Student: An isoleucine on one helix of the target, a Saprospira anti-sigma factor antagonist, sits among three hydrophobic side chains of an antibody Fv.

The target is: MTFQLEQQDEICILELDDLWNPEENQSIIQEVERLIAQGQRLFLIDLGQMQFMNSSGLAFLISILTRARSAGGELALCRISPKIEQLLLMTRLRSTFEVADSREEALNILQALTKN

The starting Fv is: VH: DVQLQESGPSLVKPSQTLSLTCSVTGDSVTSNGWSWIRKFPGNRLEYMGYVRFSGSIYYNPSLKSRISITRDTSKNQYYLDLNSVTTEDTATYYCANLGGEYWGQGTLVTVSA VL: DIVLTQSPATLSVTPGNSVSLSCRASQSVFFILHWYQQKSHESPRLLIKFADERLSGIPSRFSGSGSGTDFTLSINSVETEDFGMYFCQQVLMRPRTFGGGTKLEIK

Predicted complex (target, then binder):
């Protein structure tokens, strides 16, 4: 697993290339929990390096989403493959996630949540 | 320690607006998400809506035309307004954080002529 | 809306015995289900989040299990302070919804 964590305009960006290993996924989830405890609320997961996702990867996305939302924040996904989009549709989760075609669009969605 | 306290009238007449206040201590209304939940006679719970850390709102579609949730960051409070109430809105109203860890004590609101 | 069906509606138990409370969802909520306790004249108290994660300060006799549509709250060796209402809540799909509750009462 390879991931990069970066900050832009109060948004924590996760770029991931696989989510097959549940133990590695859990360590990232724990890092997200620490960031939320420190005040982080907005998260972006860039899936542009992934073609496929298994149930462990789906559980990871759900875990980040629900933790961010429970803290009053939000998660957006960007650059999902057609196979990942189909998985979200088949599991009835597509409308549950904020999904954008590009990183810029996802950042705009999340930034709108910081403006009143 | 985070504490929440509901306040407002215990009796409201039909067709009026029910207005409740939640006072938050131990946390800022801008650092968490906050919700309104009600419990009807007979123990049915309904999630009414919430405000995000940023001030943006979600309303349960069943209440969308009647509900308003707002907040005042200077008073560290958030509010529920429910318009055009009927006797079916009689319930105990709770404020809570989105994670569900902190709840107010609840306030019974009776809607009666 | 996701319907959560709790059973039984009422469960009578002698202190010291163990019980299981059921929550069934009308469609999968994965593991995103919470359990609350509400005693008479009190507000709800979060016991278990995300199906099986017990909150700090909750006695170890409480445990949660399940995923998808079928969830269980187990109370090992019920104590007199445990009597009251128990609710499940799903927080994955909007609107968030609660089950109808199970009343745990002394036999």
């Amino acid at each position: 697993m390879t991931f990069q964590l970066e900050q832009q305009d109060e948004i924590c960006i996760l770029e991931l290339d696989d989510l097959w290993n549940p133990e590695e996924n859990q360590s990232i989830i724990q890092e997200v929990e620490r960031l939320i405890a420190q005040g982080q609320r907005l998260f972006l997961i860039d899936l542009g390096q992934m073609q496929f996702m298994n149930s462990s990867g789906l559980a990871f996305l759900i875990s980040i989403l629900t933790r961010a939302r429970s803290a009053g924040g939000e998660l957006a996904l960007c650059r999902i493959s057609p196979k990942i989009e189909q998985l979200l549709l088949m599991t009835r989760l597509r409308s549950t996630f904020e999904v954008a075609d590009s990183r810029e669009e996802a950042l705009n969605i999340l930034q709108a949540l910081t403006k009143n | 320690d985070v504490q929440l306290q509901e306040s407002g009238p215990s009796l409201v007449k039909p067709s009026q607006t029910l207005s409740l206040t939640c006072s938050v201590t131990g946390d800022s209304v801008t650092s968490n998400g906050w919700s309104w939940i009600r419990k009807f006679p007979g123990n049915r719970l309904e999630y009414m809506g919430y405000v995000r850390f940023s001030g943006s709102i979600y309303y349960n579609p069943s209440l969308k035309s009647r509900i308003s949730i707002t907040r005042d960051t200077s008073k560290n409070q958030y509010y529920l307004d429910l318009n055009s109430v009927t006797t079916e809105d009689t319930a105990t109203y709770y404020c809570a954080n989105l994670g569900g860890e902190y709840w107010g004590q609840g306030t019974l609101v009776t809607v009666s002529a | 809306d996701i319907v959560l069906t709790q059973s039984p509606a009422t469960l009578s138990v002698t202190p010291g015995n163990s019980v299981s409370l059921s929550c069934r969802a009308s469609q999968s909520v994965f593991f995103i289900l919470h359990w609350y306790q509400q005693k008479s004249h009190e507000s709800p108290r979060l016991l278990i989040k995300f199906a099986d994660e017990r909150l700090s300060g909750i006695p170890s006799r409480f445990s949660g299990s399940g995923s998808g549509t079928d969830f269980t709250l187990s109370i090992n060796s019920v104590e007199t302070e445990d009597f009251g209402m128990y609710f499940c809540q799903q927080v994955l799909m909007r609107p968030r919804t609660f089950g109808g509750g199970t009343k745990l009462e002394i036999k």

How do they meet?

Tutor: Every structure here is a computed model, and every binding outcome is a prediction rather than a measurement. H: and L: mark the binder's heavy and light chains, target residues have no prefix, and numbering is sequential along each chain.

That isoleucine is Ile62, flanked by L:Phe30, L:Phe31 and L:Ile32. Nearby, L:Leu92 meets Leu93. The heavy chain covers the end of the helix at Ser70, and H:Phe53 lies against Arg41, Leu42, Gly72 and Gly73.

Student: Is the H:Ser54 to Phe mutant worth synthesizing for tighter binding?

Tutor: No, it is predicted to bind far worse. This CDR-H2 serine hydrogen-bonds to the backbone of Leu113. Phenylalanine has no hydroxyl to do that, a possible cause, though the mutant cannot be placed reliably on the target.

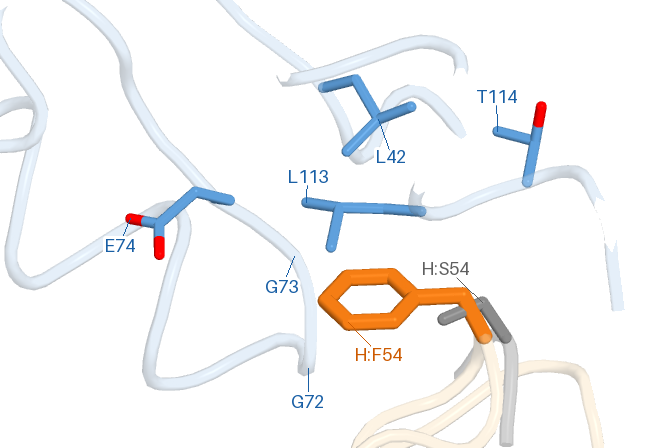
H:Ser54 to Phe is shown with the old side chain gray, the new one orange, and target residues including Leu42 and Leu113 blue. Dashes in these pictures mark polar contacts in a single prediction; the text goes by what most predictions agree on, which may be fewer bonds.

Student: What would you expect from H:Asn32 to Gly with L:Arg94 to Phe?

Tutor: Expect much weaker binding, with no dependable model of the complex. H:Asn32 only grazes Ser70 through Gly72, while L:Arg94 forms a salt bridge with Glu74, close to the like-charged Arg69. Glycine might loosen CDR-H1, or phenylalanine might suit those charged neighbours poorly.

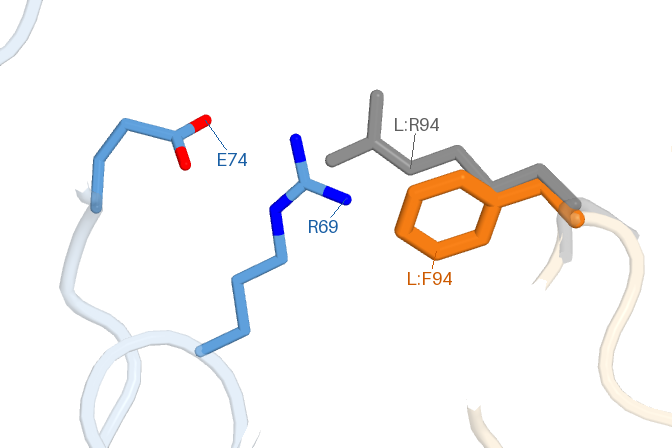
L:Arg94 to Phe appears beside target Arg69 and Glu74.

Student: Does binding survive L:Leu55 to Val with L:Arg96 to Trp?

Tutor: Yes, and it is predicted to improve, making this the best design so far. Neither residue at L:55 keeps steady contact with the target. In CDR-L3, the arginine brushes Ser70, whereas tryptophan brushes Arg69. Elsewhere, L:Met93 gains contact with Leu93 and L:Arg94 loses its salt bridge. Less positive charge near Arg69 may help, but neither mutation can take sole credit.

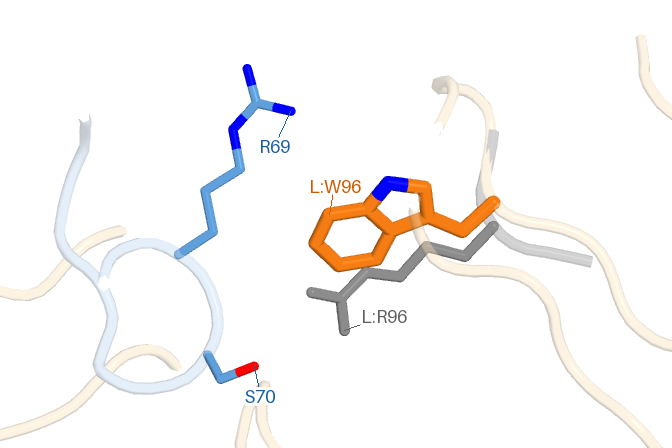
L:Arg96 to Trp appears with target Arg69 and Ser70.

Student: Would H:Ser54 to Asp with L:Ile32 to Ala be preferred over that design?

Tutor: No, neither is predicted to bind better, so the pair is left behind. Aspartate touches Leu113 and Thr114, moving the hydrogen bond to the Thr114 backbone. Alanine gives up isoleucine's contact with Ile62 and hardly reaches Thr66, and L:Met93 leaves Leu93. The effects may be small or may cancel.

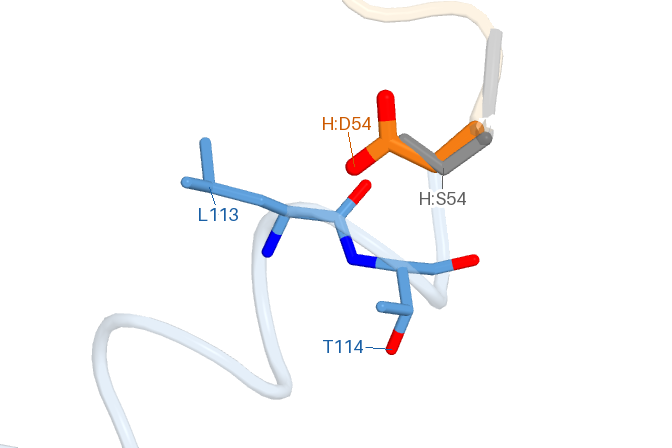
H:Ser54 to Asp is drawn beside target Leu113 and Thr114.

Student: How does H:Ser54 to Phe affect the favourability of binding in this newer background?

Tutor: It drops sharply in the prediction. The ring reaches Leu42, Gly73, Glu74 and Leu113, but serine's hydrogen bond disappears, as does the contact between L:Met93 and Leu93. Touching more of the target apparently cannot replace a compact polar fit.

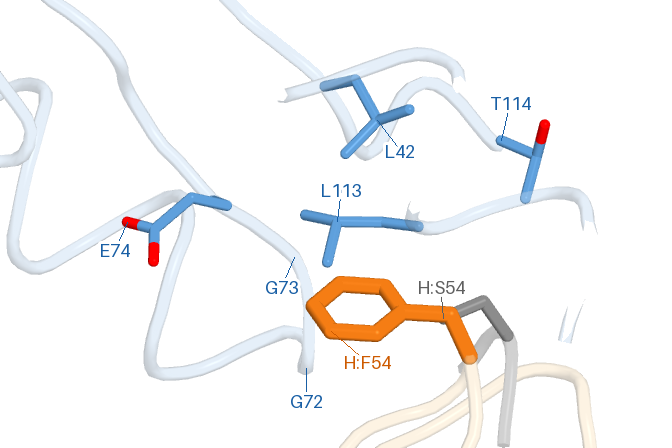
H:Ser54 to Phe is shown among target Leu42, Gly73, Glu74 and Leu113.

Student: Is L:Met93 to Ser worth making?

Tutor: Probably not; predicted binding looks unchanged. Methionine rests against Arg92 and Leu93, while serine makes no lasting contact, which suggests that this packing contributes little.

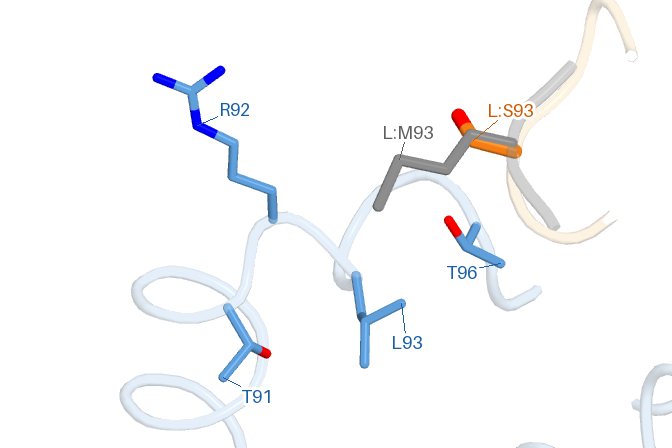
L:Met93 to Ser appears with target Arg92 and Leu93.

Student: What should I expect from L:Leu92 to Phe?

Tutor: Expect far weaker binding. Leucine nestles against the hydrophobic pair Ile62 and Leu93. A larger, rigid ring may not fit there, although the mutant's placement is too uncertain to show a clash.

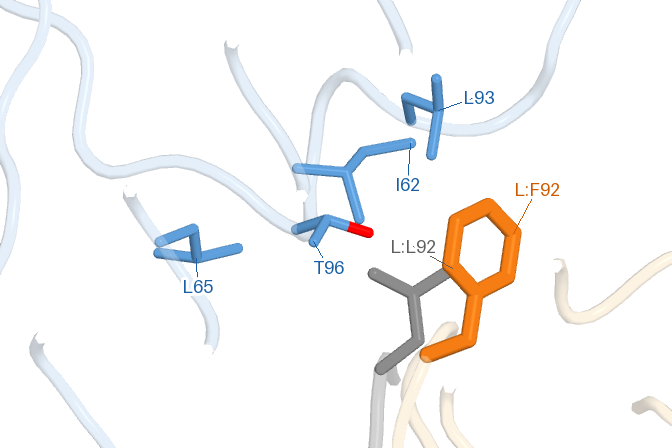
L:Leu92 to Phe is drawn with target Ile62, Leu65 and Leu93.

Student: Does binding stay intact with H:Asn32 to Val and H:Gly99 to Leu?

Tutor: Yes, it is predicted to be about the same, so neither is adopted. Valine, like asparagine, only skims the target around Ala71 and Gly72. In CDR-H3, leucine leans on Ser70 in place of glycine's backbone hydrogen bond, while H:Gly33 gains a backbone bond to Ala71, perhaps an even trade.

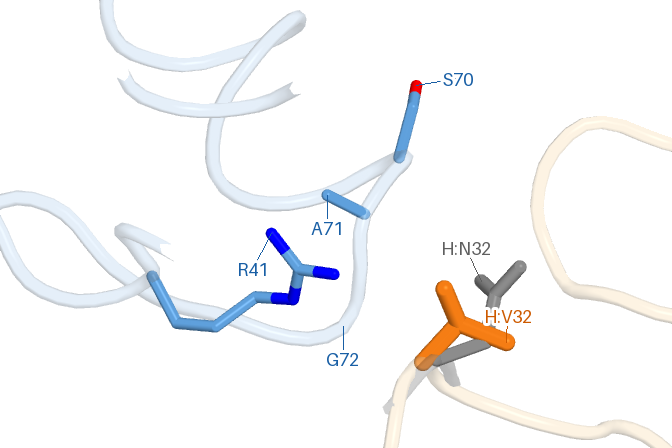
H:Asn32 to Val appears near target Arg41, Ala71 and Gly72.

Student: Would H:Phe53 to Ile with L:Phe31 to Asp be preferred?

Tutor: No, the best design so far is predicted to bind far better, and the mutant has no trustworthy placement. One ring originally covers Arg41, Leu42, Gly72 and Gly73; the other covers Ala59, Ile62 and Ser63. Losing a flat surface over the glycines could hurt, as could putting a charge beside Ile62.

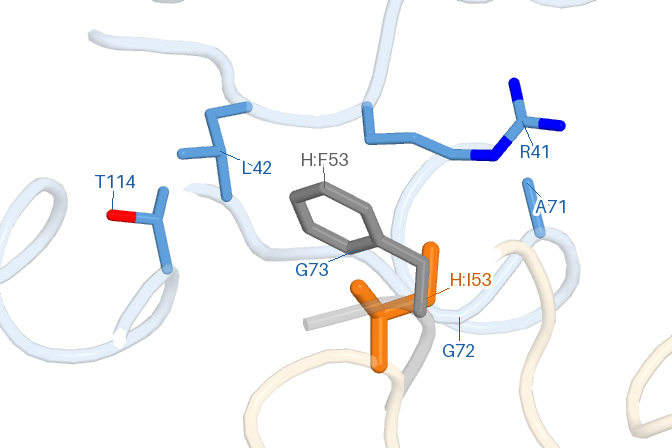
H:Phe53 to Ile is shown with target Arg41, Leu42, Gly72 and Gly73.

Student: How does H:Ser54 to Thr affect the favourability of binding?

Tutor: It is computed to go down. Threonine keeps the bond to Leu113 and lies against both Leu113 and Thr114, so the contacts don't explain the loss. Its branching methyl group may be awkward here.

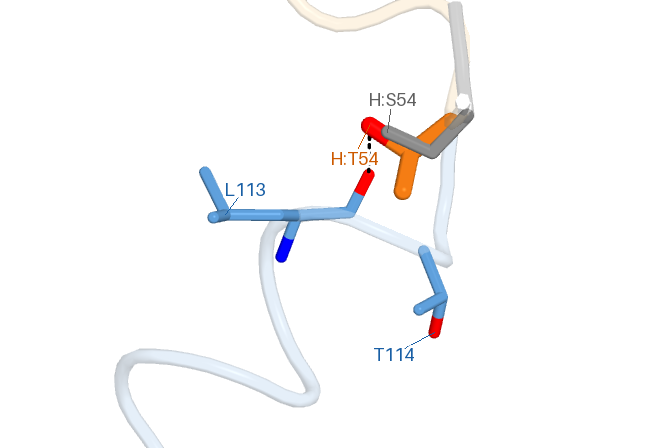
H:Ser54 to Thr appears beside target Leu113 and Thr114.

Student: Is H:Ser31 to Pro with L:Leu92 to Val worth synthesizing?

Tutor: No, predicted binding is much worse, and no reliable complex emerges. Proline could disturb the backbone hydrogen bond between H:Ser31 and Arg41, while valine may be too short for leucine's contacts with Ile62 and Leu93. Either could be responsible.

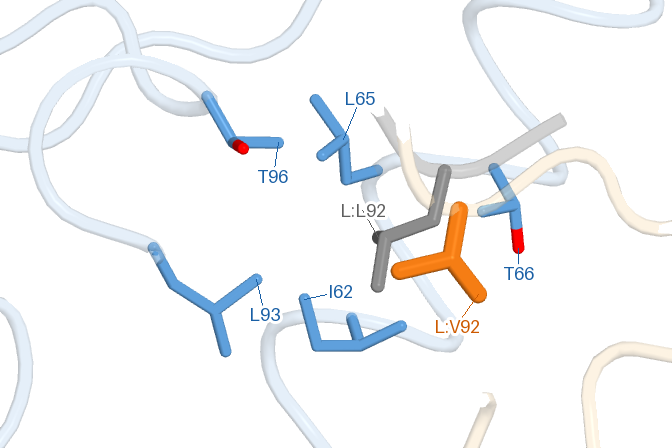
L:Leu92 to Val is drawn with target Ile62, Thr66 and Leu93.

Student: What would you expect from L:Phe31 to Tyr with L:Phe50 to Asn?

Tutor: Expect roughly unchanged binding. Tyrosine gives up Ala59 but stays on Ile62 and hydrogen-bonds to Ser63. Asparagine loses the ring's contact with Thr66, and the salt bridge from L:Glu53 to Arg67 goes too. Those CDR-L2 contacts may be minor, or the new bond may compensate.

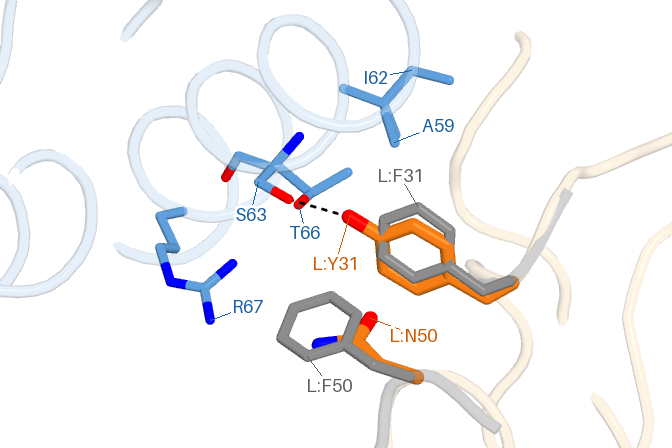
L:Phe31 to Tyr and L:Phe50 to Asn appear with target Ile62, Ser63, Thr66 and Arg67.

Student: Does binding survive H:Ser31 to Thr with H:Ser56 to Asn?

Tutor: Yes, it is predicted to be intact, with no gain to carry forward. Threonine preserves the backbone bond with Arg41, and asparagine touches Leu113 as serine does. Both positions seem to accept modest polar substitutions.

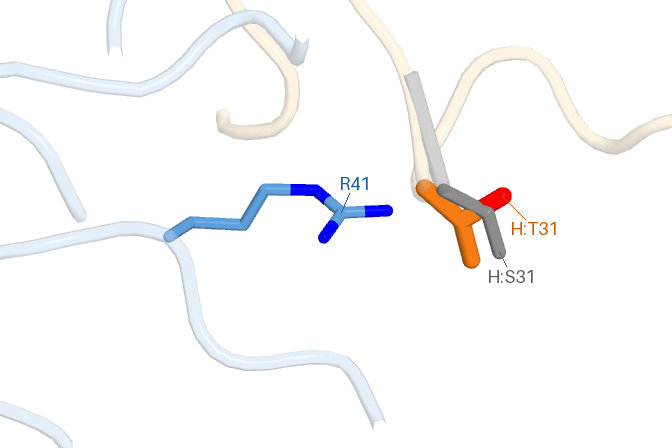
H:Ser31 to Thr is shown beside target Arg41.

Student: Would H:Arg52 to Ala with H:Gly99 to Ala be preferred?

Tutor: Yes, it is predicted to bind better and becomes the best design so far. H:Ala52 loses arginine's salt bridge with Glu74 and most of its contact with Gly72, while H:Ala99 retains the backbone bond to Ser70. These contacts don't account for the gain. Removing a bulky charge or stiffening CDR-H3 might contribute.

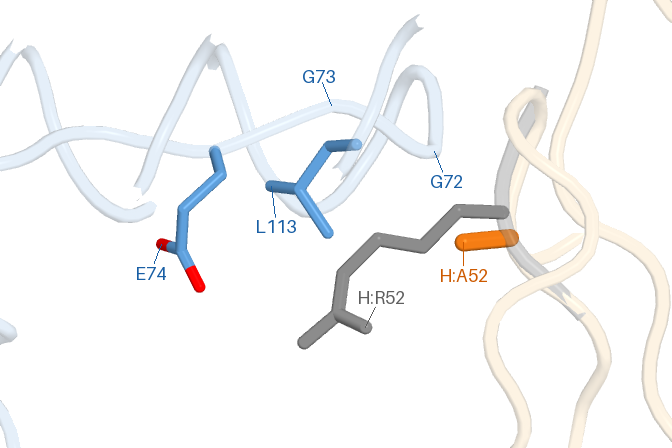
H:Arg52 to Ala appears with target Gly72 and Glu74.

Student: How does H:Leu98 to Asn affect the favourability of binding?

Tutor: It is predicted to rise, giving a new best design so far. Asparagine keeps leucine's contact with Ser70 and adds a hydrogen bond to the Arg69 backbone. An amide plausibly suits a helix end, where backbone groups often lack partners. Meanwhile, H:Gly33 bonds to Ala71, L:Leu92 settles against Ile62 and L:Trp96 against Arg69, although H:Phe53 loses its packing with Gly72 and L:Phe50 with Thr66.

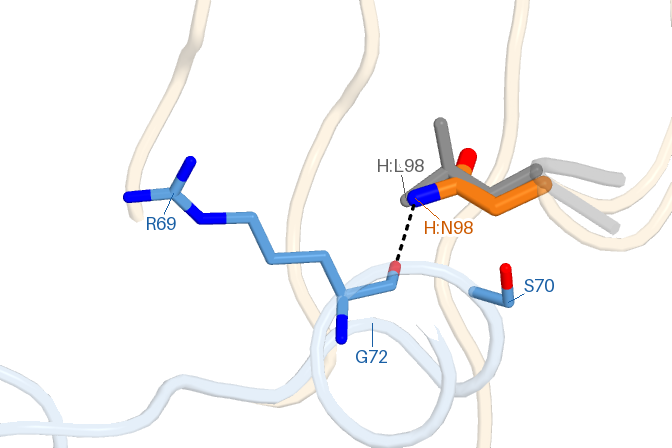
H:Leu98 to Asn is drawn with target Arg69, Ser70 and Gly72.

Student: Is H:Ser54 to Tyr with H:Asn98 to Ser worth making?

Tutor: No, it is expected to bind worse. Tyrosine spreads over Leu42, Gly73, Leu113 and Thr114, and H:Ser98 still touches Ser70, but the bonds to the Leu113 and Arg69 backbones both vanish, a plausible cause. L:Arg94 gains contact with Arg69, while L:Leu92 leaves Ile62 and L:Met93 leaves Leu93.

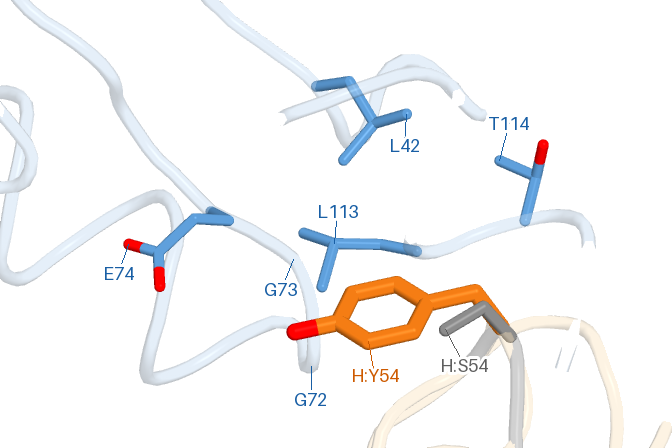
H:Ser54 to Tyr appears among target Leu42, Gly73, Leu113 and Thr114.

Student: What should I expect from H:Ala99 to Leu with L:Ile32 to Gln?

Tutor: Expect about the same binding. Leucine keeps the backbone bond to Ser70 and adds packing there. Glutamine preserves the contacts with Ile62 and Thr66 and hydrogen-bonds to the latter. H:Phe53 regains Gly72, and H:Ser54 and H:Gly55 form backbone bonds with Asn116, but L:Phe31 slips off Ala59 and Ile62, possibly offsetting those additions.

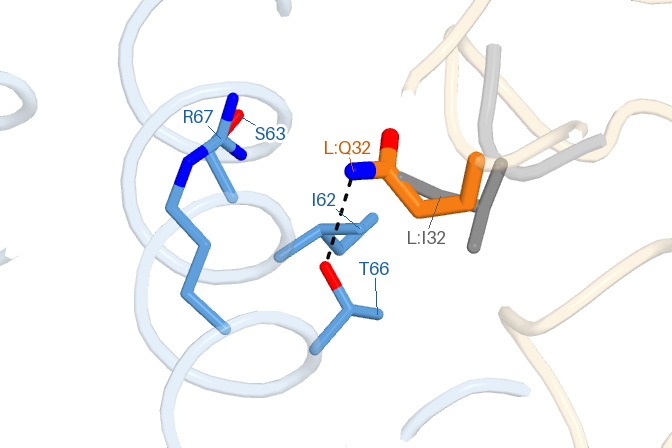
L:Ile32 to Gln is shown beside target Ile62 and Thr66.

Student: Which design is best overall?

Tutor: The one carrying L:Leu55 to Val, L:Arg96 to Trp, H:Arg52 to Ala, H:Gly99 to Ala and H:Leu98 to Asn. It is predicted to bind far better than the start, with a confidently modelled interface.

Its sequence is: VH: DVQLQESGPSLVKPSQTLSLTCSVTGDSVTSNGWSWIRKFPGNRLEYMGYVAFSGSIYYNPSLKSRISITRDTSKNQYYLDLNSVTTEDTATYYCANNAGEYWGQGTLVTVSA VL: DIVLTQSPATLSVTPGNSVSLSCRASQSVFFILHWYQQKSHESPRLLIKFADERVSGIPSRFSGSGSGTDFTLSINSVETEDFGMYFCQQVLMRPWTFGGGTKLEIK

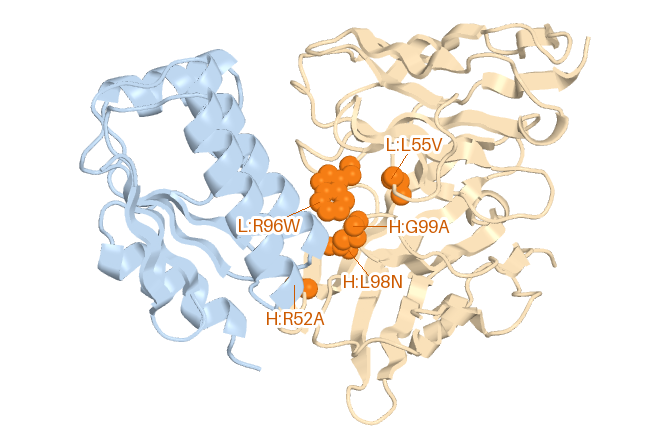
The final complex shows the target in pale blue and the binder in pale orange, with side chains that differ from the start as orange spheres.

Student: So what does this target want from a binder?

Tutor: The predictions favour hydrophobic cover around Ile62 and Leu93, supplied by aromatic rings at L:30 and L:31 and leucine at L:92, though L:Phe30 is never varied. Elsewhere they favour hydrogen bonds to the target's backbone: serine at H:54 for Leu113, asparagine at H:98 for Arg69, and the main chains of H:Ala99, H:Gly33 and H:Phe53 for Ser70, Ala71 and Gly72. They also lean towards a ring at H:53 and uncharged residues at H:52 and L:96, although that evidence comes from paired mutations.

They argue against aromatic rings or threonine at H:54 and phenylalanine at L:92. The salt bridges to Glu74 appear dispensable, and extra contacts alone do not ensure tighter predicted binding.